Designing a minibinder against an Asteraceae lipid transfer family protein

The target is a bifunctional inhibitor/plant lipid transfer protein/seed storage helical domain-containing protein from Asteraceae.

Target sequence: MAKHMIWFALSLMISVSTVLLSKQGVNAQTNCQDVITKLITCESFIFGYSDEPSPQCCSSAQDLVRAANASRDVLRVTCRCLKTAVQSFPVDFSNAARITSLCHLNLSIPIDPSVNCDSL

Starting binder sequence: STQEIIKENMEELKNVKNVKDPRARARVYVRAFFLHAMVRLSPESFPEEEKREILNLILKVFREDREKVIKEVGIKEEKLDKIMKIAEELLQ

The two are predicted to dock like this:
């Protein structure tokens, strides 16, 4: 059982990785865990502990936008991650919307619980 | 790395009772909400033992420190209860 499970798991992992790479280019960029990890760098600004987003926050936001600009599927996944993430946080993300202008992002991903991510 | 951030946030949450400054303590609670969001959004990205450890620690702290979380983070009681219920459902 263990040897067959290992072989099936390896085959599945290879197949899943191939599909994700051909579809999106980089698997780690579409992981919601990675999206939330990048948002942690913006914590002080989002929650009002600082008046400006940090260089790390802006760098993380630029990375998210760069990936979303390269693939519509990544844009939609990132949108869905942010939409669900807003529901898990204790505060209104009004400061989060200001990151687009303050970090000079060329793409605004809506942070709104009512957004239709599939229409992007 | 994402795993280093998870490990650091788990450790600071385990030790939150040692944090005496309310502003510093609020940041620990805020980071616990980020841990919750990571598990909620990508539960399949966590080994089952790790997922259970994260969620159980969050629930333990939010139950024990409930009034501090409400006051120091500024979260409405109803919102905290909803977030905690989601964490409980993820454990089932």
């Amino acid at each position: 059982m263990a040897k067959h499970m290992i072989w099936f798991a390896l085959s599945l992992m290879i197949s899943v990785s191939t599909v994700l790479l051909s579809k999106q280019g980089v698997n780690a960029q579409t992981n919601c865990q990675d999206v939330i990890t990048k948002l942690i760098t913006c914590e002080s600004f989002i929650f009002g502990y600082s008046d400006e987003p940090s260089p790390q926050c802006c760098s993380s936001a630029q990375d998210l936008v760069r990936a979303a600009n390269a693939s519509r599927d990544v844009l939609r996944v990132t949108c869905r991650c942010l939409k669900t993430a807003v529901q898990s946080f204790p505060v209104d993300f009004s400061n989060a919307a200001r990151i687009t202008s303050l970090c000079h992002l060329n793409l605004s991903i809506p942070i709104d619980p009512s957004v239709n991510c599939d229409s992007l | 790395s994402t795993q280093e951030i998870i490990k650091e946030n788990m450790e600071e949450l385990k030790n939150v009772k040692n944090v005496k400054d309310p502003r510093a303590r609020a940041r620990v609670y805020v980071r616990a909400f980020f841990l919750h969001a990571m598990v909620r959004l990508s539960p399949e990205s966590f080994p089952e033992e790790e997922k259970r450890e994260i969620l159980n620690l969050i629930l333990k702290v939010f139950r024990e420190d409930r009034e501090k979380v409400i006051k120091e983070v500024g979260i409405k009681e109803e919102k905290l209860d909803k977030i905690m219920k989601i964490a409980e459902e993820l454990l089932q």

All structures and outcomes here come from computer predictions, with nothing measured in a laboratory.

1. What does K14R+M38L do to the starting binder? Its Lys14, in helix 1, has no lasting contact with the target, while Met38, in helix 2, rests against target Gln33, Ile36 and Thr37.

Prediction: The ranking is about level, and the start remains the running best. Arg14 also lacks a partner, and Leu38 keeps target Gln33 and Ile36 but loses Thr37. Either hydrophobic side chain seems adequate here.

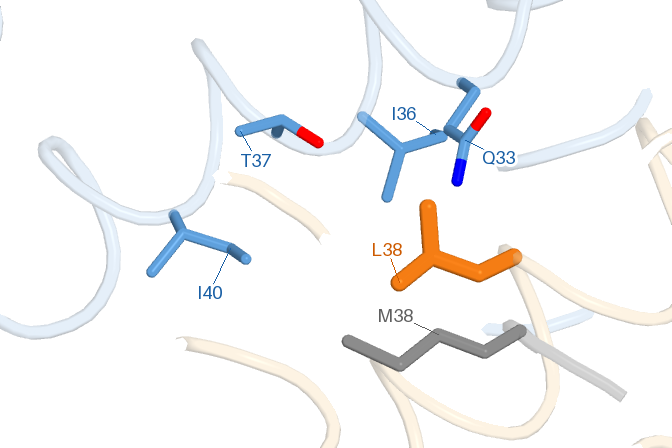
M38L, with the old side chain gray, the new one orange, and target Gln33, Ile36 and Thr37 blue. These views use one predicted model apiece and draw its polar contacts as dashes; the discussion ignores those that don't recur across predictions.

2. Binder Ala26, in helix 2, grazes target Tyr49, and binder Ile83, in helix 4, lies against target Ser88. How does A26F+I83R fare?

Prediction: It ranks lower and is dropped. The binder cannot be placed reliably, so its new contacts are unknown. Both replacements add bulk, which may be hard to accommodate.

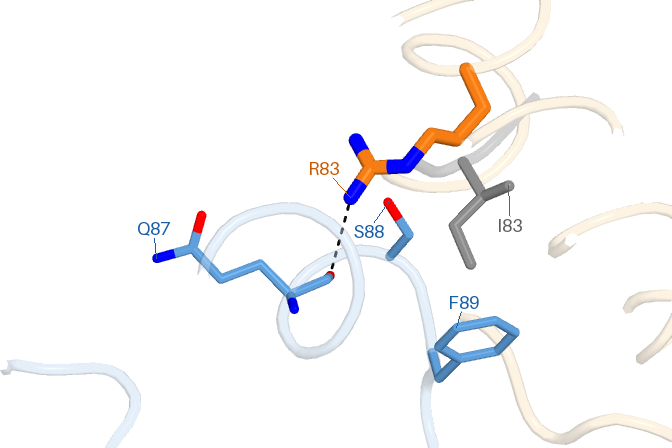
I83R beside target Gln87, Ser88 and Phe89.

3. What follows from I6V+R31K+F34N? Binder Ile6, in helix 1, brushes target Gln33. In helix 2, Arg31 forms a salt bridge with target Glu43, and Phe34 contacts target Ile36, Leu39, Ile40, Glu43, Phe47 and Phe89.

Prediction: Little changes in rank, and the running best stays. Val6 has no steady contact, Lys31 keeps the salt bridge, and Asn34 touches target Ile40 and hydrogen-bonds to Glu43. That bond, with a new one from binder His36 to target Ser88, may offset the lost aromatic packing.

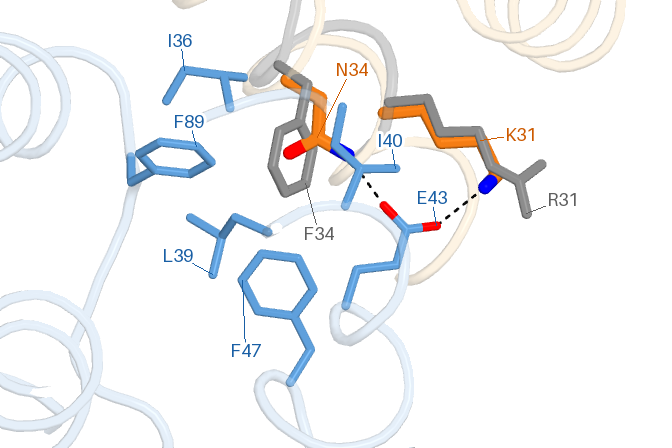
R31K+F34N among target Ile40, Glu43, Phe47 and Phe89.

4. In binder helix 2, Phe33 leans on target Pro90, and Leu41 on target Cys32, Ile36, Thr84 and Ala85. Phe46, in the following loop, skims target Gln33. Where does F33H+L41F+F46P rank?

Prediction: Lower than the running best, with no dependable pose. Polarity at 33, bulk at 41 or a proline constraining the loop could each be responsible.

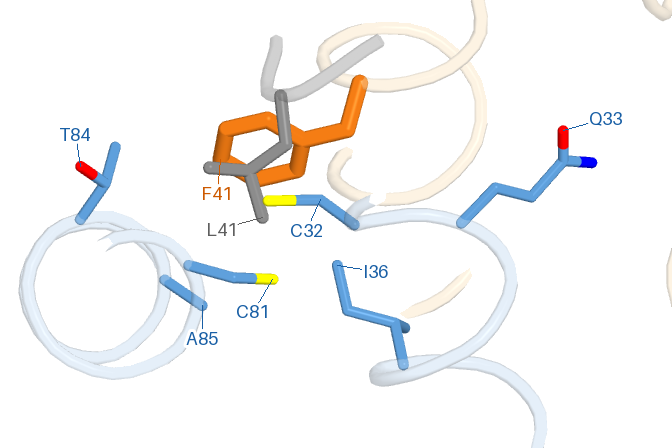
L41F near target Cys32, Ile36, Thr84 and Ala85.

5. What is the effect of R31M+A37E, both in helix 2? Binder Arg31 pairs with target Glu43, while binder Ala37 lightly touches target Ile36, Ser88 and Phe89.

Prediction: The variant underperforms in silico, and its placement is uncertain. Methionine cannot form a salt bridge, and glutamate would bring charge into a largely nonpolar spot, so either might cause the loss.

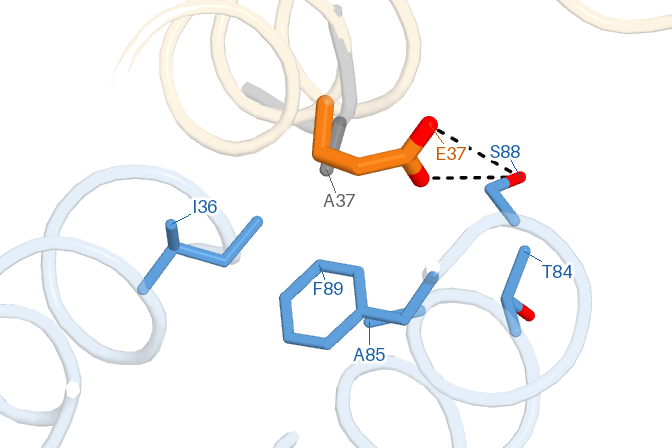
A37E facing target Ile36, Ser88 and Phe89.

6. How does R23K+L41A+F46L compare? Binder Arg23, in helix 2, has no regular partner, Leu41 meets target Cys32, Ile36, Thr84 and Ala85, and the binder's Phe46 just reaches target Gln33.

Prediction: It outperforms the start in silico and becomes the running best. Lys23 stays unengaged, Ala41 retains target Cys32 and Thr84, and Leu46 settles against target Gln33. Binder Ile5 now reaches target Thr37, and His36 takes over from Arg40 in hydrogen-bonding to target Ser88. A smaller residue at 41 may let the helix seat better, though no replacement is tested alone.

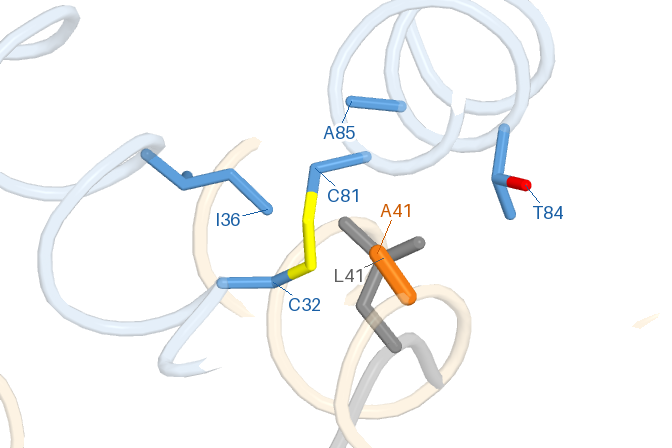
L41A with target Cys32, Ile36, Thr84 and Ala85.

7. In binder helix 2, Val30 touches target Glu43 and Phe47, and His36 hydrogen-bonds to target Ser88. Ile75, in a binder loop, contacts target Pro90. What comes of V30A+H36Y+I75Q?

Prediction: Roughly a tie, so the round 6 design carries on. All three positions keep their packing partners. Tyr36 lacks the hydrogen bond, but binder Phe33 gains target Phe47 and Phe89, perhaps compensating.

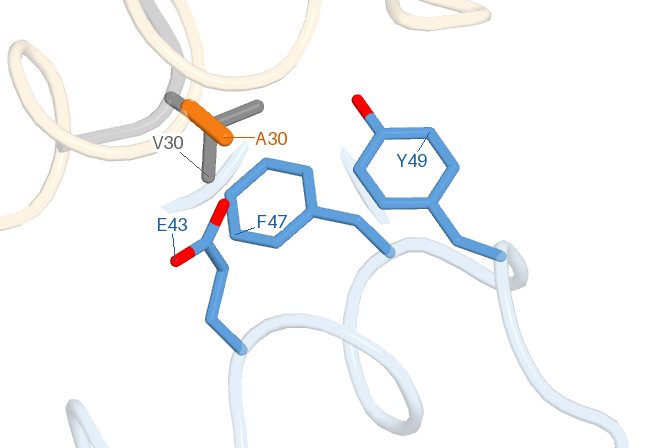
V30A alongside target Glu43, Phe47 and Tyr49.

8. What happens with R27E+E44M? Binder Arg27, in helix 2, lies against target Tyr49, and the binder's loop residue Glu44 has no stable contact.

Prediction: A predicted loss. Glu27 still touches target Tyr49 but puts a negative charge near target Glu43. Since Met44 remains out of contact, repulsion is the likelier explanation.

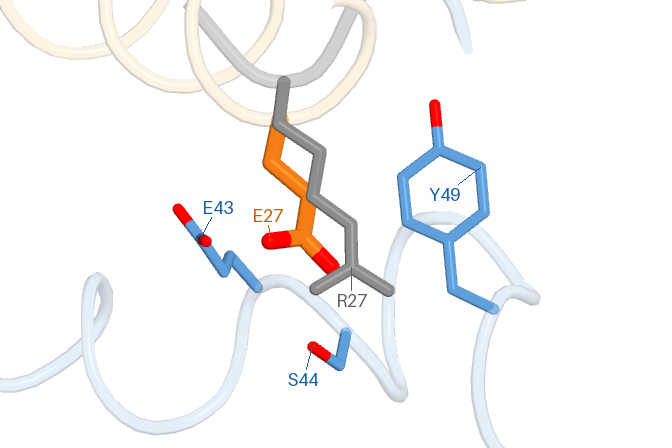
R27E near target Glu43, Ser44 and Tyr49.

9. Binder Ser42, in the loop after helix 2, sits against target Cys32. The binder's Ala26 still grazes target Tyr49, and its Ile83 meets target Ser88. How does A26D+S42Y+I83S do?

Prediction: It ranks far lower and yields no trustworthy pose. Tyrosine may crowd the loop contact, or serine may supply too little packing, but the causes cannot be separated.

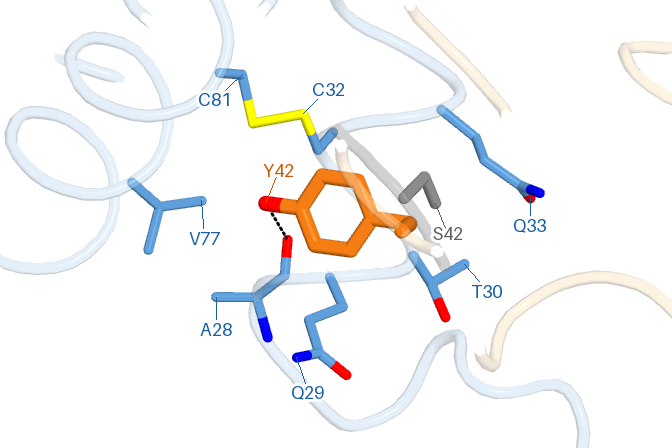
S42Y beside target Cys32, Gln33, Val77 and Cys81.

10. What does F33V+F34Y do in the middle of helix 2? Binder Phe33 contacts target Pro90, and Phe34 nestles among target Leu39, Ile40, Glu43, Phe47 and Phe89.

Prediction: A large predicted loss, with the binding arrangement unresolved. Position 34 accepts asparagine in round 3, so polarity alone is an unlikely cause. The tyrosine hydroxyl may lack room, or the ring at 33 may be needed.

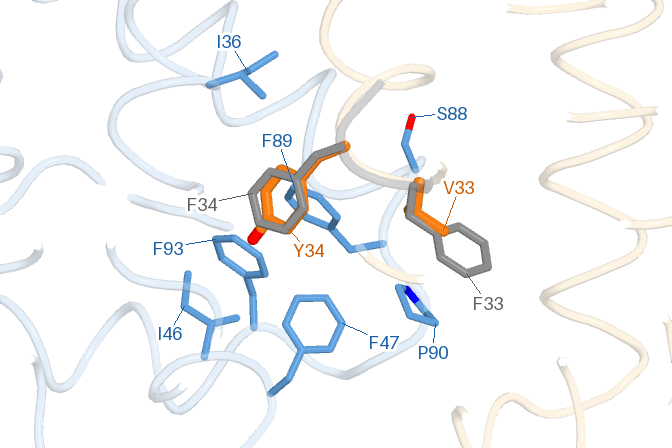
F33V+F34Y laid onto the earlier design's pose, with target Ile36, Phe47, Phe89 and Pro90.

11. Binder Met38 now touches target Ile36 and Thr37. Arg40, on the same helix, lies along target Thr84 and Gln87, hydrogen-bonding to the latter. What results from M38L+R40N?

Prediction: This design is predicted to bind much more tightly and becomes the running best. Leu38 contacts target Gln33 and Ile36, while Asn40 hydrogen-bonds to target Gln87, Ser88 and the Thr84 backbone. A short amide can both donate and accept hydrogen bonds, which suits this polar patch. As M38L is part of a tie in round 1, Asn40 is the likelier contributor, though it is not isolated.

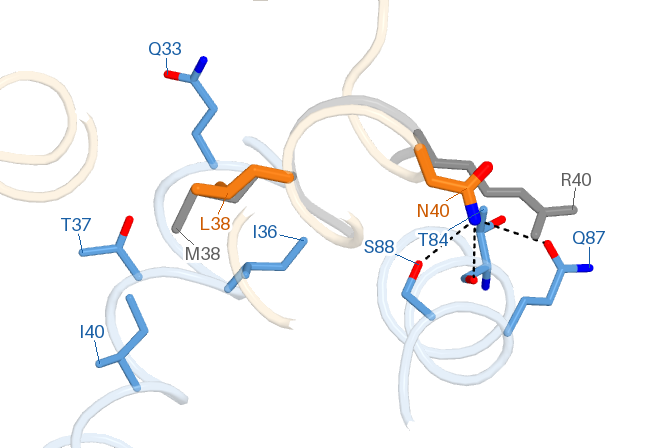
M38L+R40N with target Gln33, Ile36, Thr84, Gln87 and Ser88.

12. Where does F33W+A41E land? Binder Phe33 currently meets target Phe47, Phe89 and Pro90, and Ala41 fits against target Thr84 and Ala85.

Prediction: Far below the running best, and without a reliable pose. Tryptophan may overfill the hydrophobic patch, and glutamate would add size and charge where a methyl group fits.

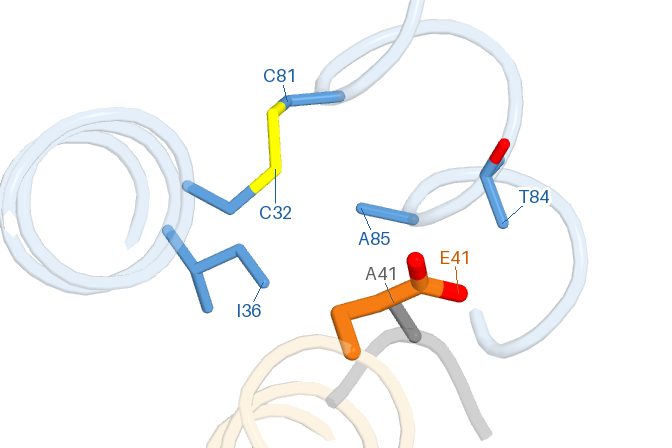
A41E near target Cys32, Thr84 and Ala85.

13. Binder Arg27 now forms a salt bridge with target Glu43, hydrogen-bonds to Ser44 and touches Tyr49, while binder His36 bonds to target Ser88. How does R27M+H36K turn out?

Prediction: It underperforms by a wide margin in silico. Lys36 preserves its hydrogen bond, whereas Met27 only rests against target Glu43 and Tyr49. Binder Asn40 also loses its bond to target Gln87. Together with round 8, this suggests that positive charge at 27 matters.

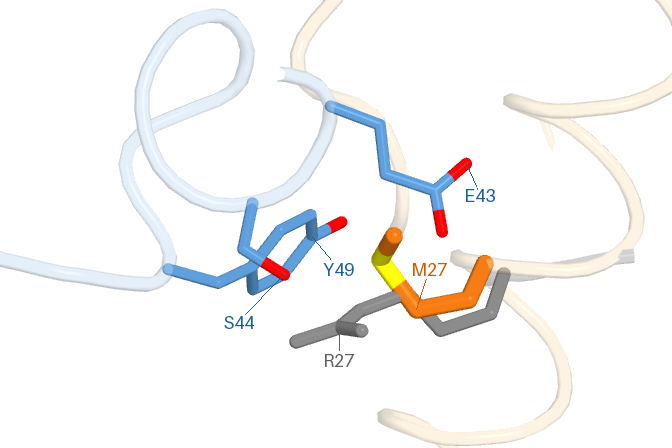
R27M beside target Glu43, Ser44 and Tyr49.

14. What about A37Y+S42V? Binder Ala37 is tucked against target Ile36 and Phe89, and binder Ser42 against target Cys32 and Gln33.

Prediction: The variant ranks much lower. Val42 keeps the same partners, and Tyr37 adds target Thr84, Ala85, Ser88 and a hydrogen bond to the Cys81 backbone. However, binder Thr2 and Arg27 lose their bonds to target Thr37 and Ser44, respectively. The large ring may gain local contacts at the expense of the overall fit.

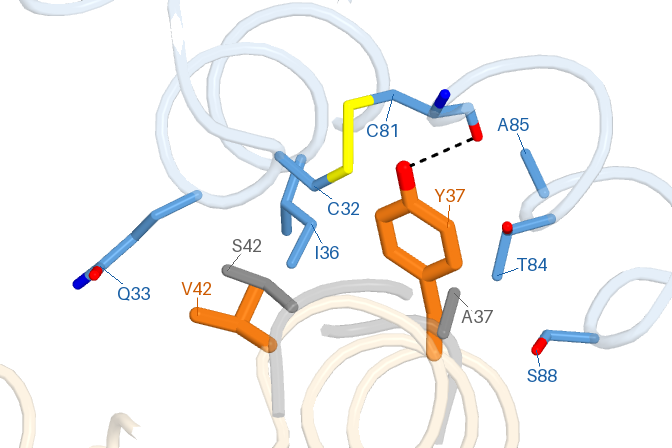
A37Y+S42V among target Cys32, Gln33, Ile36, Cys81 and Thr84.

15. Binder Asn40 hydrogen-bonds to target Thr84, Gln87 and Ser88, and Ser42 adjoins target Cys32 and Gln33. Glu48, in binder helix 3, has no persistent contact. What does N40R+S42N+E48D bring?

Prediction: A steep predicted loss. Arg40 hydrogen-bonds only to target Gln87, Asn42 merely skims target Thr30, Asn31 and Cys32, and binder Asp48 stays unengaged. Lost hydrogen bonds and looser loop packing probably both contribute.

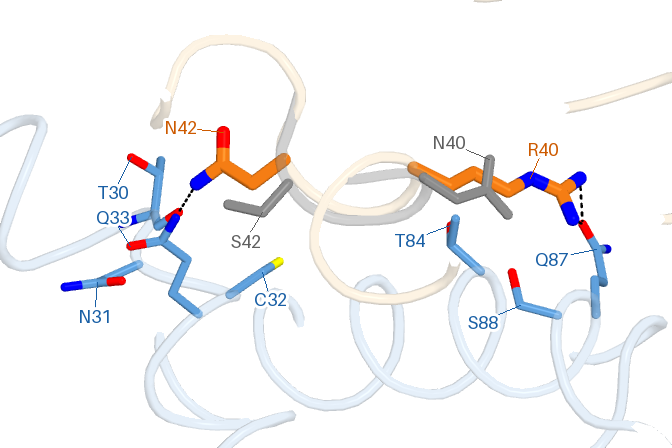
N40R+S42N with target Cys32, Gln33, Thr84, Gln87 and Ser88.

16. How does L38M+N40R+A41L, which restores the starting residues at these positions, compare? Binder Leu38 touches target Gln33 and Ile36, Asn40 bonds to target Thr84, Gln87 and Ser88, and Ala41 meets target Thr84 and Ala85.

Prediction: It is predicted to bind far more weakly. Met38 trades target Gln33 for Thr37 and Leu41 adds target Cys32 and Ile36, but Arg40 retains only target Gln87. Binder Arg27 also loses its salt bridge, suggesting that longer side chains here unsettle contacts further along the helix.

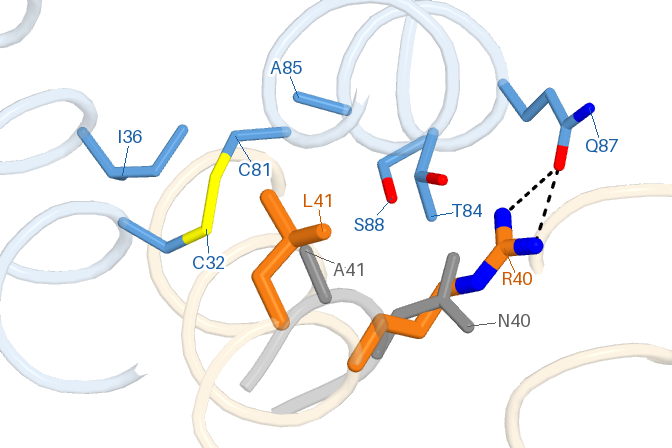
N40R+A41L, with the old binder laid onto the new pose, near target Cys32, Thr84, Gln87 and Ser88.

17. Binder Asn40 and Ala41 together engage target Thr84, Ala85, Gln87 and Ser88. What is the effect of N40D+A41G?

Prediction: The rank falls sharply, and the running best stands. Asp40 loses the hydrogen bonds, and Gly41 only brushes target Cys32. Likely reasons are that charged aspartate cannot donate hydrogen bonds as an amide does, and that glycine removes packing and tends to destabilize helices.

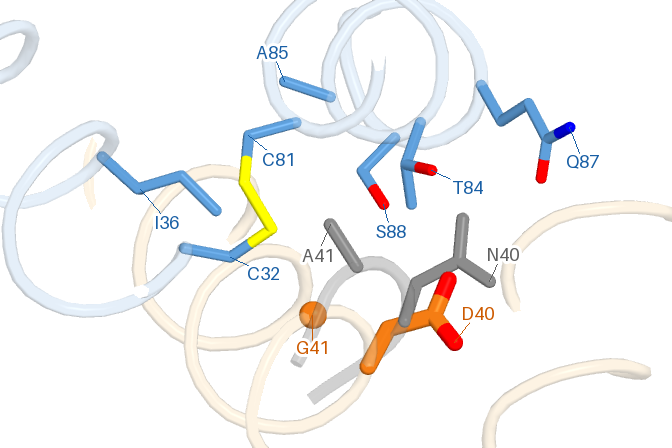
N40D+A41G beside target Cys32, Thr84, Ala85, Gln87 and Ser88.

The best design overall comes from round 11. It carries R23K+M38L+R40N+L41A+F46L, ranks far higher than the start and has a confidently predicted interface.

Final binder sequence: STQEIIKENMEELKNVKNVKDPKARARVYVRAFFLHALVNASPESLPEEEKREILNLILKVFREDREKVIKEVGIKEEKLDKIMKIAEELLQ

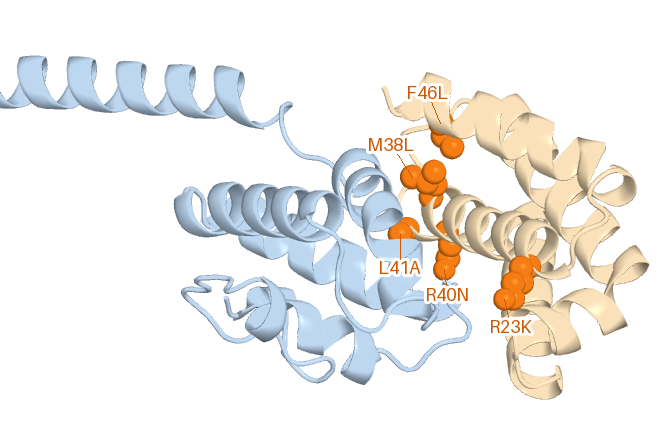
The final complex, with the target pale blue, the binder pale orange and side chains that differ from the start as orange spheres.

The predictions favor an interface carried by binder helix 2, although each preference is inferred from replacements made in groups. Near target Glu43, they favor positive charge: arginine at binder position 27 and arginine or lysine at 31. Against target Phe47, Phe89 and Pro90, they favor keeping binder Phe33, while position 34 tolerates asparagine as well as phenylalanine. Toward the helix end, they favor Asn40 for hydrogen bonds to target Thr84, Gln87 and Ser88, with the binder's small Ala37, Ala41 and Ser42 around it. Binder position 38 accepts leucine or methionine against target Ile36.

Lower-ranking designs suggest avoiding acidic residues at binder positions 27, 37, 40 and 41, aromatic rings at 37, 41 and 42, and glycine at 41. In these models, a close fit with well-matched polar partners appears to count for more than extra contacts from a bigger side chain.